Our target was a bacterial polyketide cyclase: MHQVNRIIDAPAAAVWRVLIDTREWPLWGPSVRAVESPSPLIGPGLRGRIQTPVGLWLPFEITRWEPEHAWAWRIAGLDATGHRVAALDPGRCCVTFDIPRWAPFYRLVCDVALRRIEDRARP

Our starting binder was an antibody Fv, numbered sequentially along each chain: VH: QVELVQSGAEVKKPGESLKISCKGSGYTFTDYSIGWVRQAPGKGLEWMGEIDPEDSQTEYSPSFQGQVTISADKSISTAYLQWSSLKASDTAMYYCARDIGGNGVYRYWGQGTLVTVSS VL: DIALTQPASVSGSPGQSITISCTGTSSDTVIYEYVSWYQQHPGKAPKLMIYEATERASGVSNRFSGSKSGNTASLTISGLQAEDEADYYCSSVDYIANVVVFGGGTKLTVL

Predicted structure:
Amino acid sequence: MHQVNRIIDAPAAAVWRVLIDTREWPLWGPSVRAVESPSPLIGPGLRGRIQTPVGLWLPFEITRWEPEHAWAWRIAGLDATGHRVAALDPGRCCVTFDIPRWAPFYRLVCDVALRRIEDRARP
Amino acid sequence: QVELVQSGAEVKKPGESLKISCKGSGYTFTDYSIGWVRQAPGKGLEWMGEIDPEDSQTEYSPSFQGQVTISADKSISTAYLQWSSLKASDTAMYYCARDIGGNGVYRYWGQGTLVTVSS
Amino acid sequence: DIALTQPASVSGSPGQSITISCTGTSSDTVIYEYVSWYQQHPGKAPKLMIYEATERASGVSNRFSGSKSGNTASLTISGLQAEDEADYYCSSVDYIANVVVFGGGTKLTVL
């Protein structure tokens, strides 16, 4: 099982903004307690640090960037989640998280994250 | 109707090998992971591991890593739990169970296979 | 590695409400959002009662409810009946260690 997706009752652009704004990450990402980033919004090759729920700071780097469609990252040298948004219609989108093979039960975190992202993106 | 039917009870001696089975029916077997749960007599539930039958990716509890082998044959919708050399402490009831969404939540359970290992 | 702690036993009289606790060692809130509860009668396979902390499994009486607060998930059985006498297990997942964890179990006695 290498993906989790959710149809979200919000515009794709609203969800995209929530996904790329590092200030939002602690609000929807259960594995992210805090973020240190040179920019509030991520972009190609951006590097920063995230704090895990147990207080450890880990470096991250944005490794895939498709504006308004997808991004993925690496954390402490390991390929981490991928994130994709596809519009279904003006008020709905399908959001997909790609789960790294080394963490098969990480889908629990992704399920929580997708529900929280919907709450953050609703008008 | 979803069913998980396990192989029958076993009486074995220490040092013997054993492979027990769990056959799934009433659903697409490769869509759901199968977990194995041990219950020693009078004791609680212990998770042993889980297999995704689509790609055979397997997770083991640290307590059972190297002690058992979990496998699946998707062509016959069957998961397996296997010992190369049984110990008396392997005496227990063994359940297979289907993971509801790949999240470690078991809605459907087999009837159990009692394994008795005595000298 | 997470652990889930349950009381060894609880008891109640027919018609009363009882609550079984499940307290974890982790402060990670995902653990407690995905607590499941299983009922097991002697000689039978476990039966899923609650999943995702609060969701009743199909066919489970509304006398069974789940809740969570902090590091503790709870199963409440209202209108206690003789057939509720069983062992109850909570469960969740340590998604970092890739392990499903069961609590030690609680024996419910109906007096």
């Amino acid at each position: 099982m290498h993906q989790v997706n959710r149809i979200i009752d919000a515009p794709a652009a609203a969800v995209w903004r929530v996904l790329i704004d590092t200030r939002e990450w602690p609000l929807w990402g259960p594995s992210v307690r805090a973020v240190e980033s040179p920019s509030p919004l991520i972009g190609p090759g951006l590097r920063g640090r995230i704090q895990t729920p147990v207080g450890l700071w880990l470096p991250f780097e944005i490794t895939r960037w498709e504006p308004e469609h997808a991004w993925a990252w690496r954390i402490a040298g390991l390929d981490a989640t991928g994130h994709r948004v596809a519009a279904l219609d003006p008020g709905r989108c399908c959001v997909t998280f790609d789960i790294p093979r080394w963490a098969p039960f990480y889908r629990l975190v992704c399920d929580v994250a997708l529900r929280r992202i919907e709450d953050r993106a609703r008008p | 109707q979803v069913e998980l039917v396990q192989s029958g009870a076993e009486v074995k001696k220490p040092g013997e090998s054993l492979k027990i089975s769990c056959k799934g029916s009433g659903y697409t077997f490769t869509d759901y992971s199968i977990g194995w749960v041990r219950q020693a007599p009078g004791k609680g539930l212990e998770w042993m591991g889980e297999i995704d039958p689509e790609d055979s990716q397997t997770e083991y509890s640290p307590s059972f890593q190297g002690q058992v082998t979990i496998s699946a044959d998707k062509s016959i919708s069957t998961a397996y739990l296997q010992w190369s050399s049984l110990k008396a402490s392997d005496t227990a009831m063994y359940y297979c169970a289907r993971d509801i969404g790949g999240n470690g939540v078991y809605r459907y359970w087999g009837q159990g296979t009692l394994v008795t290992v005595s000298s | 590695d997470i652990a889930l702690t349950q009381p060894a036993s609880v008891s109640g009289s027919p018609g009363q409400s009882i609550t079984i606790s499940c307290t974890g060692t982790s402060s990670d809130t995902v653990i407690y959002e995905y607590v499941s509860w299983y009922q097991q009668h002697p000689g039978k396979a476990p039966k899923l009662m609650i999943y995702e902390a609060t969701e009743r499994a199909s066919g489970v009486s509304n006398r069974f409810s789940g809740s969570k607060s902090g590091n503790t998930a709870s199963l409440t059985i209202s209108g206690l009946q003789a057939e509720d006498e069983a062992d109850y297990y909570c469960s969740s997942v340590d998604y970092i260690a890739n392990v499903v964890v069961f609590g030690g179990g609680t024996k419910l006695t109906v007096l």

The site centred on a target helix running from P104 to R116. At the start, both antibody chains surrounded the target's F105, while the light chain also reached along the helix to L108, V109 and V112. All structures and outcomes here were computed rather than measured, so they may be mistaken.

## Candidate 1

We began with heavy-chain D to I at position 31 and light-chain V to A at position 99. So, this pair versus the parent, meaning the best design so far: it was predicted to bind more weakly. Heavy-chain position 31, in CDR-H1, lost a glancing contact with target M1, while light-chain position 99, in CDR-L3, still grazed target F105. Those small changes explained little, and both mutations were dropped.

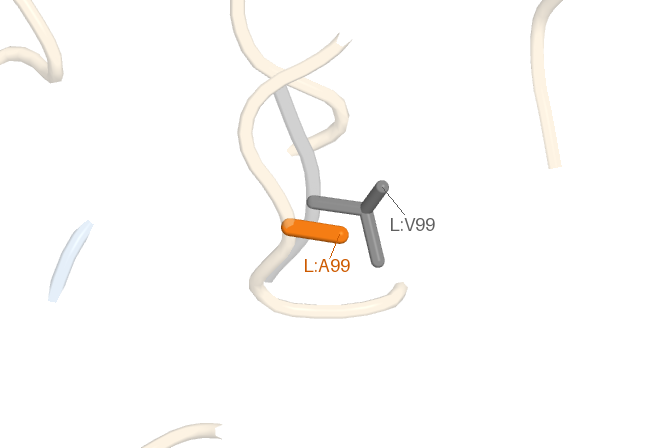
Light-chain V to A at position 99, old side chain gray and new orange; target residues, blue in other close-ups, were too distant to draw. These views use one predicted model apiece and draw its polar contacts as dashes; only those that persist from model to model count as bonds in the text.

## Candidate 2

Next came heavy-chain E to R at position 50. Judged against the parent, its modelled hold was neither firmer nor looser. Either side chain lay against target F105 from CDR-H2, although heavy-chain E59 lost its contact with that ring. Charge seemed unimportant here, and the parent stayed.

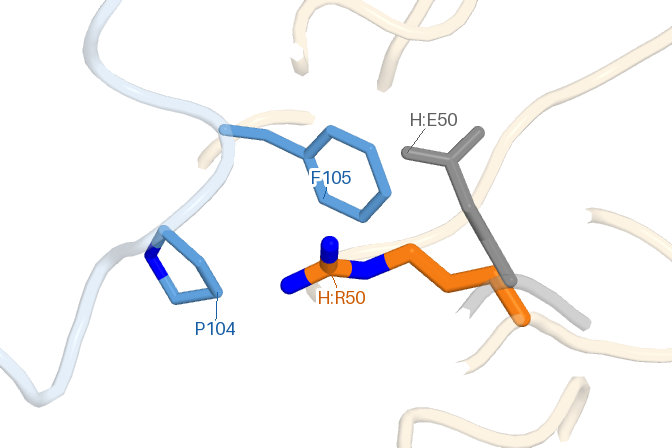
Heavy-chain E to R at position 50, with target P104 and F105.

## Candidate 3

Light-chain N to P at position 98 honestly looked like a big step backward in the prediction. This CDR-L3 asparagine had rested against target P104 and F105; with proline, the antibody could not be placed reliably. The loop may have depended on asparagine's shape and hydrogen bonding, so we kept it.

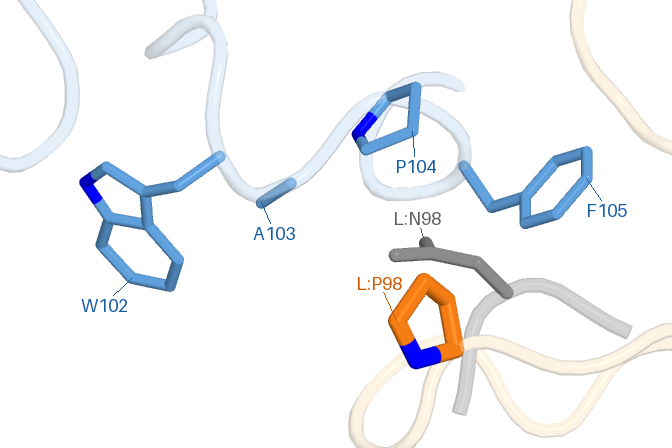
Light-chain N to P at position 98, with target W102 through F105.

## Candidate 4

So, heavy-chain G to M at position 101 versus the parent: predicted binding was about the same. In CDR-H3, a faint contact with target R107 became a backbone hydrogen bond, and heavy-chain I100 met that arginine too. But heavy-chain E50 left target F105, perhaps cancelling the gain. Glycine stayed.

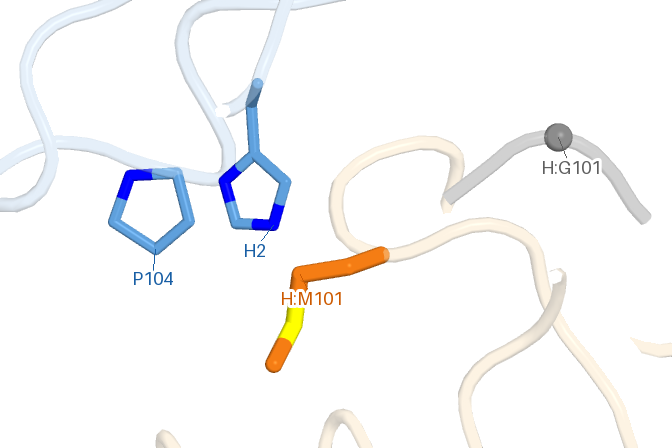
Heavy-chain G to M at position 101, with target H2 and P104, the parent overlaid on the new pose.

## Candidate 5

This candidate combined heavy-chain D to L at position 99 with light-chain V to Y at position 30. Against the parent, its computed hold was far looser. Heavy-chain D99, in CDR-H3, had only brushed target F105, while light-chain V30, in CDR-L1, had nestled against target P30 and L108. No dependable pose emerged, neither mutation could be singled out, and both were discarded.

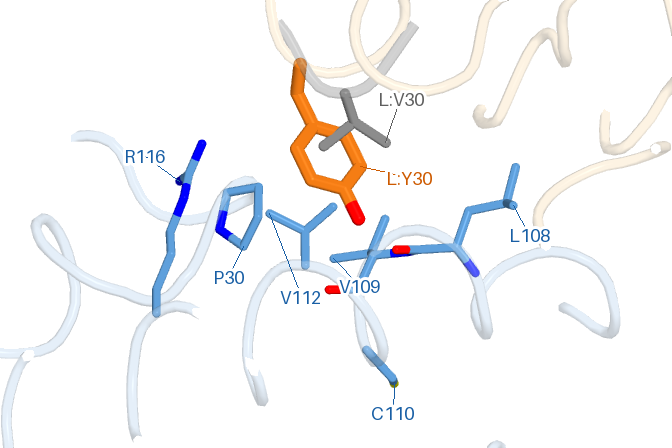
Light-chain V to Y at position 30, overlaid on the parent's pose, with target P30, L108, V109 and V112.

## Candidate 6

Heavy-chain S to A at position 33 looked like a wash in the prediction. This CDR-H1 residue gave up a marginal contact with target M1, apparently worth little. We kept the parent.

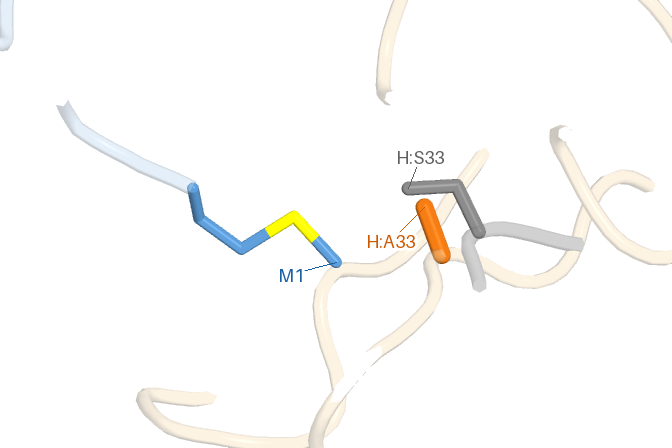
Heavy-chain S to A at position 33, with target M1.

## Candidate 7

Now, heavy-chain D to H at position 52 versus the parent: they were expected to bind about equally. The CDR-H2 aspartate had hydrogen-bonded to the backbone of target M1, whereas histidine found no lasting partner. That bond seemed dispensable, though the parent remained.

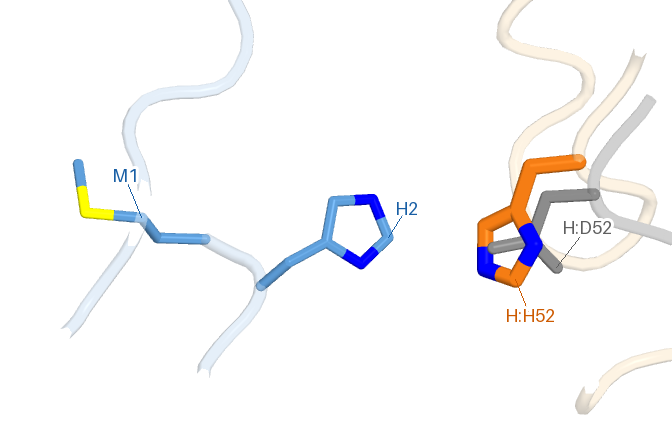
Heavy-chain D to H at position 52, with target M1 and H2.

## Candidate 8

With heavy-chain G to V at position 102, the modelled hold roughly matched the parent's. Glycine had skimmed target F105 and R107 from CDR-H3; valine reached target L108. Light-chain N98 gained a hydrogen bond to the backbone of target F105, but light-chain V100 lost that residue, and heavy-chain N103 traded target L108 for F105. This apparent reshuffling was not carried forward.

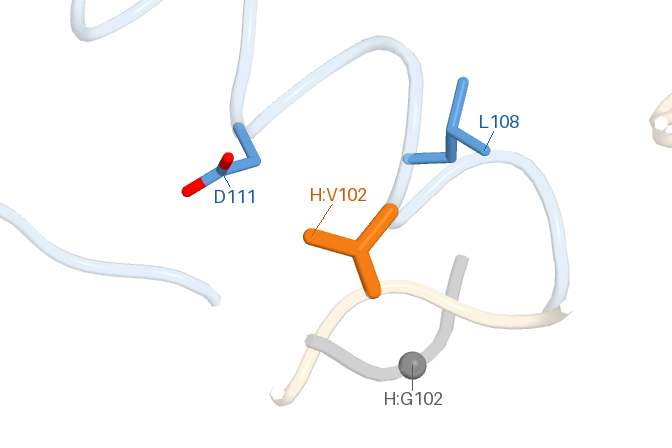
Heavy-chain G to V at position 102, with target L108 and D111, the parent overlaid on the new pose.

## Candidate 9

Here, heavy-chain G to R at position 102 came with light-chain A to P at position 57. Honestly, the prediction looked like an improvement, and this became the parent. Arginine lay against target L108, despite the like charge of target R115 nearby. Light-chain position 57, in CDR-L2, had no persistent contact before or after. The gains elsewhere matched those with valine, so the contacts left the advantage unexplained, and neither mutation earned sole credit.

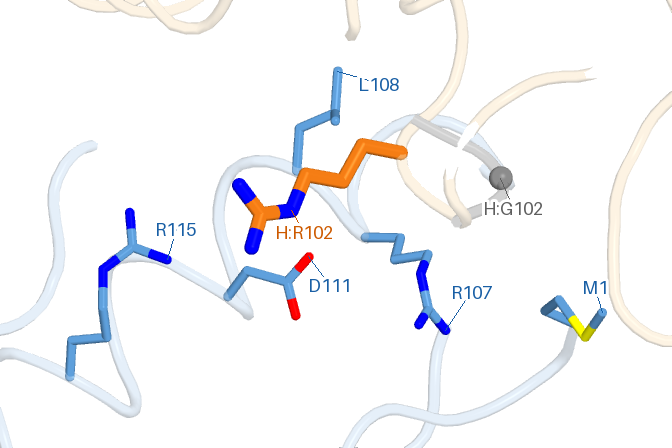
Heavy-chain G to R at position 102, with target R107, L108, D111 and R115.

## Candidate 10

So, light-chain N to M at position 98 versus the new parent: predicted binding was much weaker. In this parent, asparagine hydrogen-bonded to the target backbone at W102 and F105. Methionine, which gave no trustworthy pose, lacks that side-chain amide, as does proline. That plausibly explained both results, and asparagine stayed.

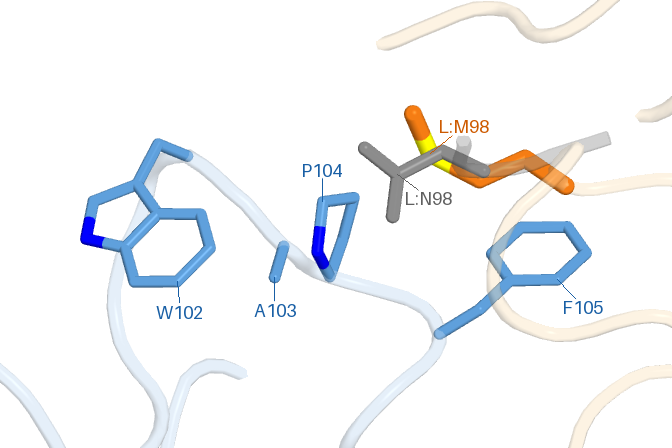
Light-chain N to M at position 98, with target W102 through F105.

## Candidate 11

Next was light-chain V to Y at position 93. Judged against the parent, its expected hold was far looser. The CDR-L3 valine had fitted against target F105 and L108. Tyrosine was probably too bulky, although no reliable pose was available to show it. We kept valine.

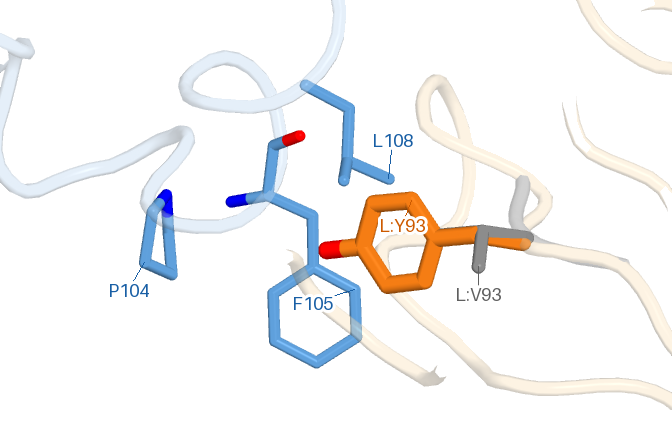
Light-chain V to Y at position 93, overlaid on the parent's pose, with target P104, F105 and L108.

## Candidate 12

This one paired heavy-chain N to G at position 103 with light-chain V to W at position 30. Frankly, the prediction looked like a large step backward. Glycine, in CDR-H3, only grazed target F105, where asparagine had packed. Tryptophan kept target P30 and added V109 and V112, but CDR-H2 lost contacts with target M1, H2 and P104. Perhaps the large ring shifted the antibody, though the pair could not establish that. The parent stayed.

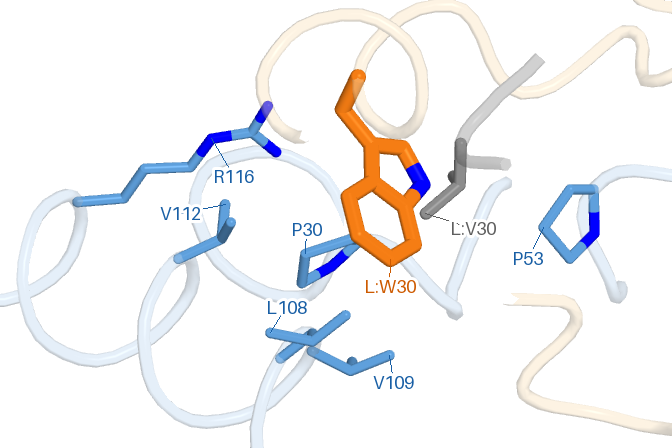
Light-chain V to W at position 30, with target P30, P53, V109 and V112.

## Candidate 13

Then, heavy-chain N to F at position 103 versus the parent: computed binding was far weaker. Asparagine had sat against target F105, and phenylalanine left the pose uncertain. There may have been no room for another ring, and the mutation was dropped.

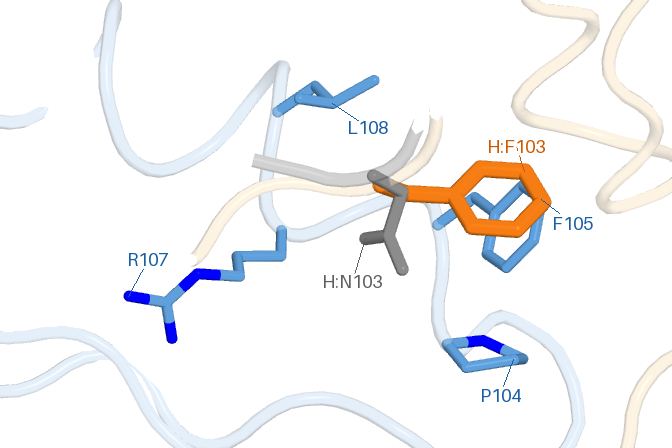
Heavy-chain N to F at position 103, overlaid on the parent's pose, with target P104, F105, R107 and L108.

## Candidate 14

With light-chain Y to I at position 34, the predicted hold was firmer than the parent's. This CDR-L1 residue gave up target V112 and a hydrogen bond to the backbone of target L108, but stayed against L108 and V109. Meanwhile, heavy-chain R102 gained target V4 and R107, and heavy-chain N103 hydrogen-bonded to that same R107. A smaller hydrophobic side chain may have let the helix settle toward CDR-H3. This became the parent.

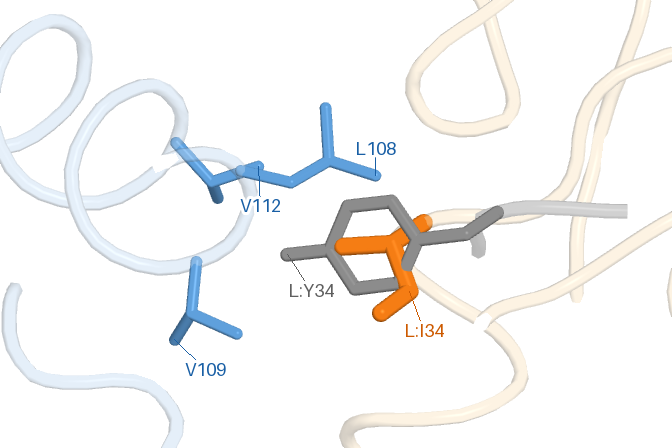
Light-chain Y to I at position 34, with target L108, V109 and V112.

## Candidate 15

Two heavy-chain mutations came together, R to I at position 102 and N to Y at position 103. Honestly, the prediction looked like a major setback. Arginine had spanned target V4, R107 and L108 and formed a salt bridge with target D111; asparagine had hydrogen-bonded to target R107. Without a credible pose, lost charge and added bulk were both suspects. Neither mutation was kept.

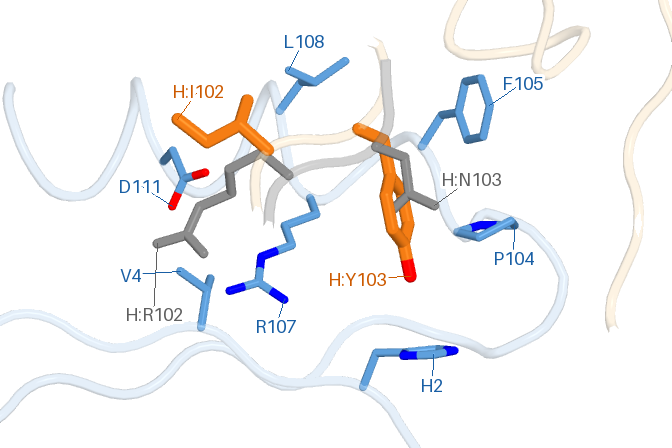
Heavy-chain R to I at position 102 and N to Y at position 103, with target V4, F105, R107, L108 and D111.

## Candidate 16

Here we had heavy-chain N to R at position 103 and light-chain D to N at position 28. So, versus the parent: much weaker predicted binding. Light-chain position 28, in CDR-L1, still met target P53. The new arginine lay against target P104 and F105 without asparagine's bond to R107, and heavy-chain R102 lost target V4. Crowding in CDR-H3 was plausible but unproven, and the parent remained.

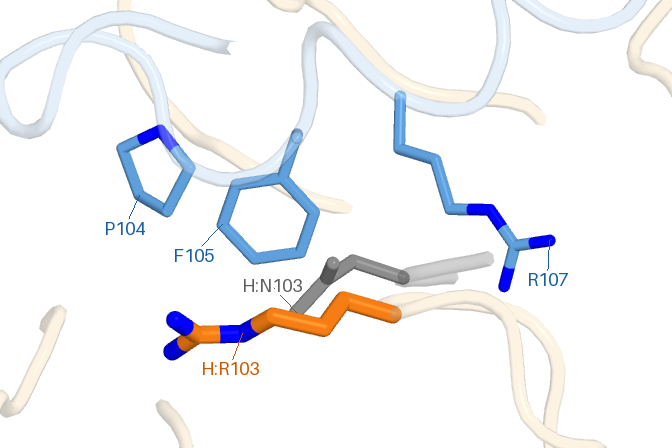
Heavy-chain N to R at position 103, with target P104, F105 and R107.

## Candidate 17

Heavy-chain N to G at position 103 now came alone. Judged against the parent, its modelled hold was firmer, and it was kept. Glycine merely brushed target F105, R107 and L108, but the backbone of heavy-chain G101 took over hydrogen bonding to target R107. Heavy-chain E59 regained target P104, although light-chain E52 lost some packing. Removing the side chain may have let the loop seat better. That cast suspicion on tryptophan in candidate 12, though the parents differed.

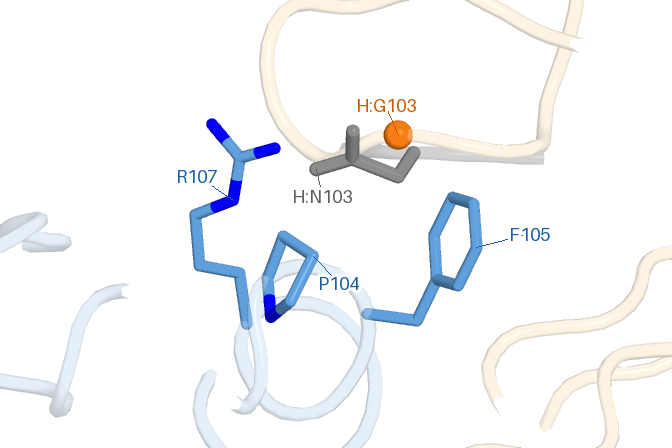
Heavy-chain N to G at position 103, with target P104, F105 and R107.

## What the target wanted

Candidate 17 was the best overall, with far better predicted binding than the start. It carried heavy-chain R102 and G103 with light-chain I34 and P57: VH: QVELVQSGAEVKKPGESLKISCKGSGYTFTDYSIGWVRQAPGKGLEWMGEIDPEDSQTEYSPSFQGQVTISADKSISTAYLQWSSLKASDTAMYYCARDIGRGGVYRYWGQGTLVTVSS VL: DIALTQPASVSGSPGQSITISCTGTSSDTVIYEIVSWYQQHPGKAPKLMIYEATERPSGVSNRFSGSKSGNTASLTISGLQAEDEADYYCSSVDYIANVVVFGGGTKLTVL

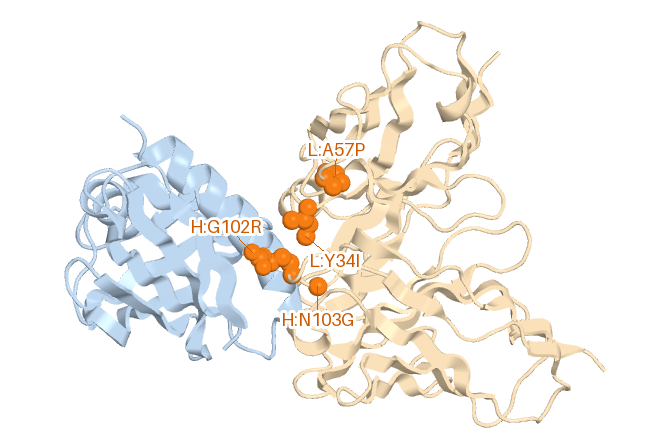
The whole final complex, target pale blue and binder pale orange, with side chains that differed from the start as orange spheres.

The predictions favored a snug enclosure for target F105, built from heavy-chain W47, E50 and E59 and light-chain V93, Y95, N98 and V100. Within it, they preferred a compact hydrophobic residue at light-chain position 93 and an amide able to bond to the target backbone at light-chain position 98. Along target L108 and V109, they favored modest aliphatic side chains, light-chain I34 and probably V30.

In CDR-H3, the favored arrangement was a long, positive side chain at position 102, reaching target D111, beside glycine at 103, although arginine's gain was never separated from light-chain P57. Acidic binder residues formed salt bridges around the rim with target R101, R115 and R116, but their value was largely untested.

The things to avoid, by these predictions, were replacing light-chain N98 and putting large side chains at light-chain position 93, heavy-chain position 103 or, less certainly, light-chain position 30.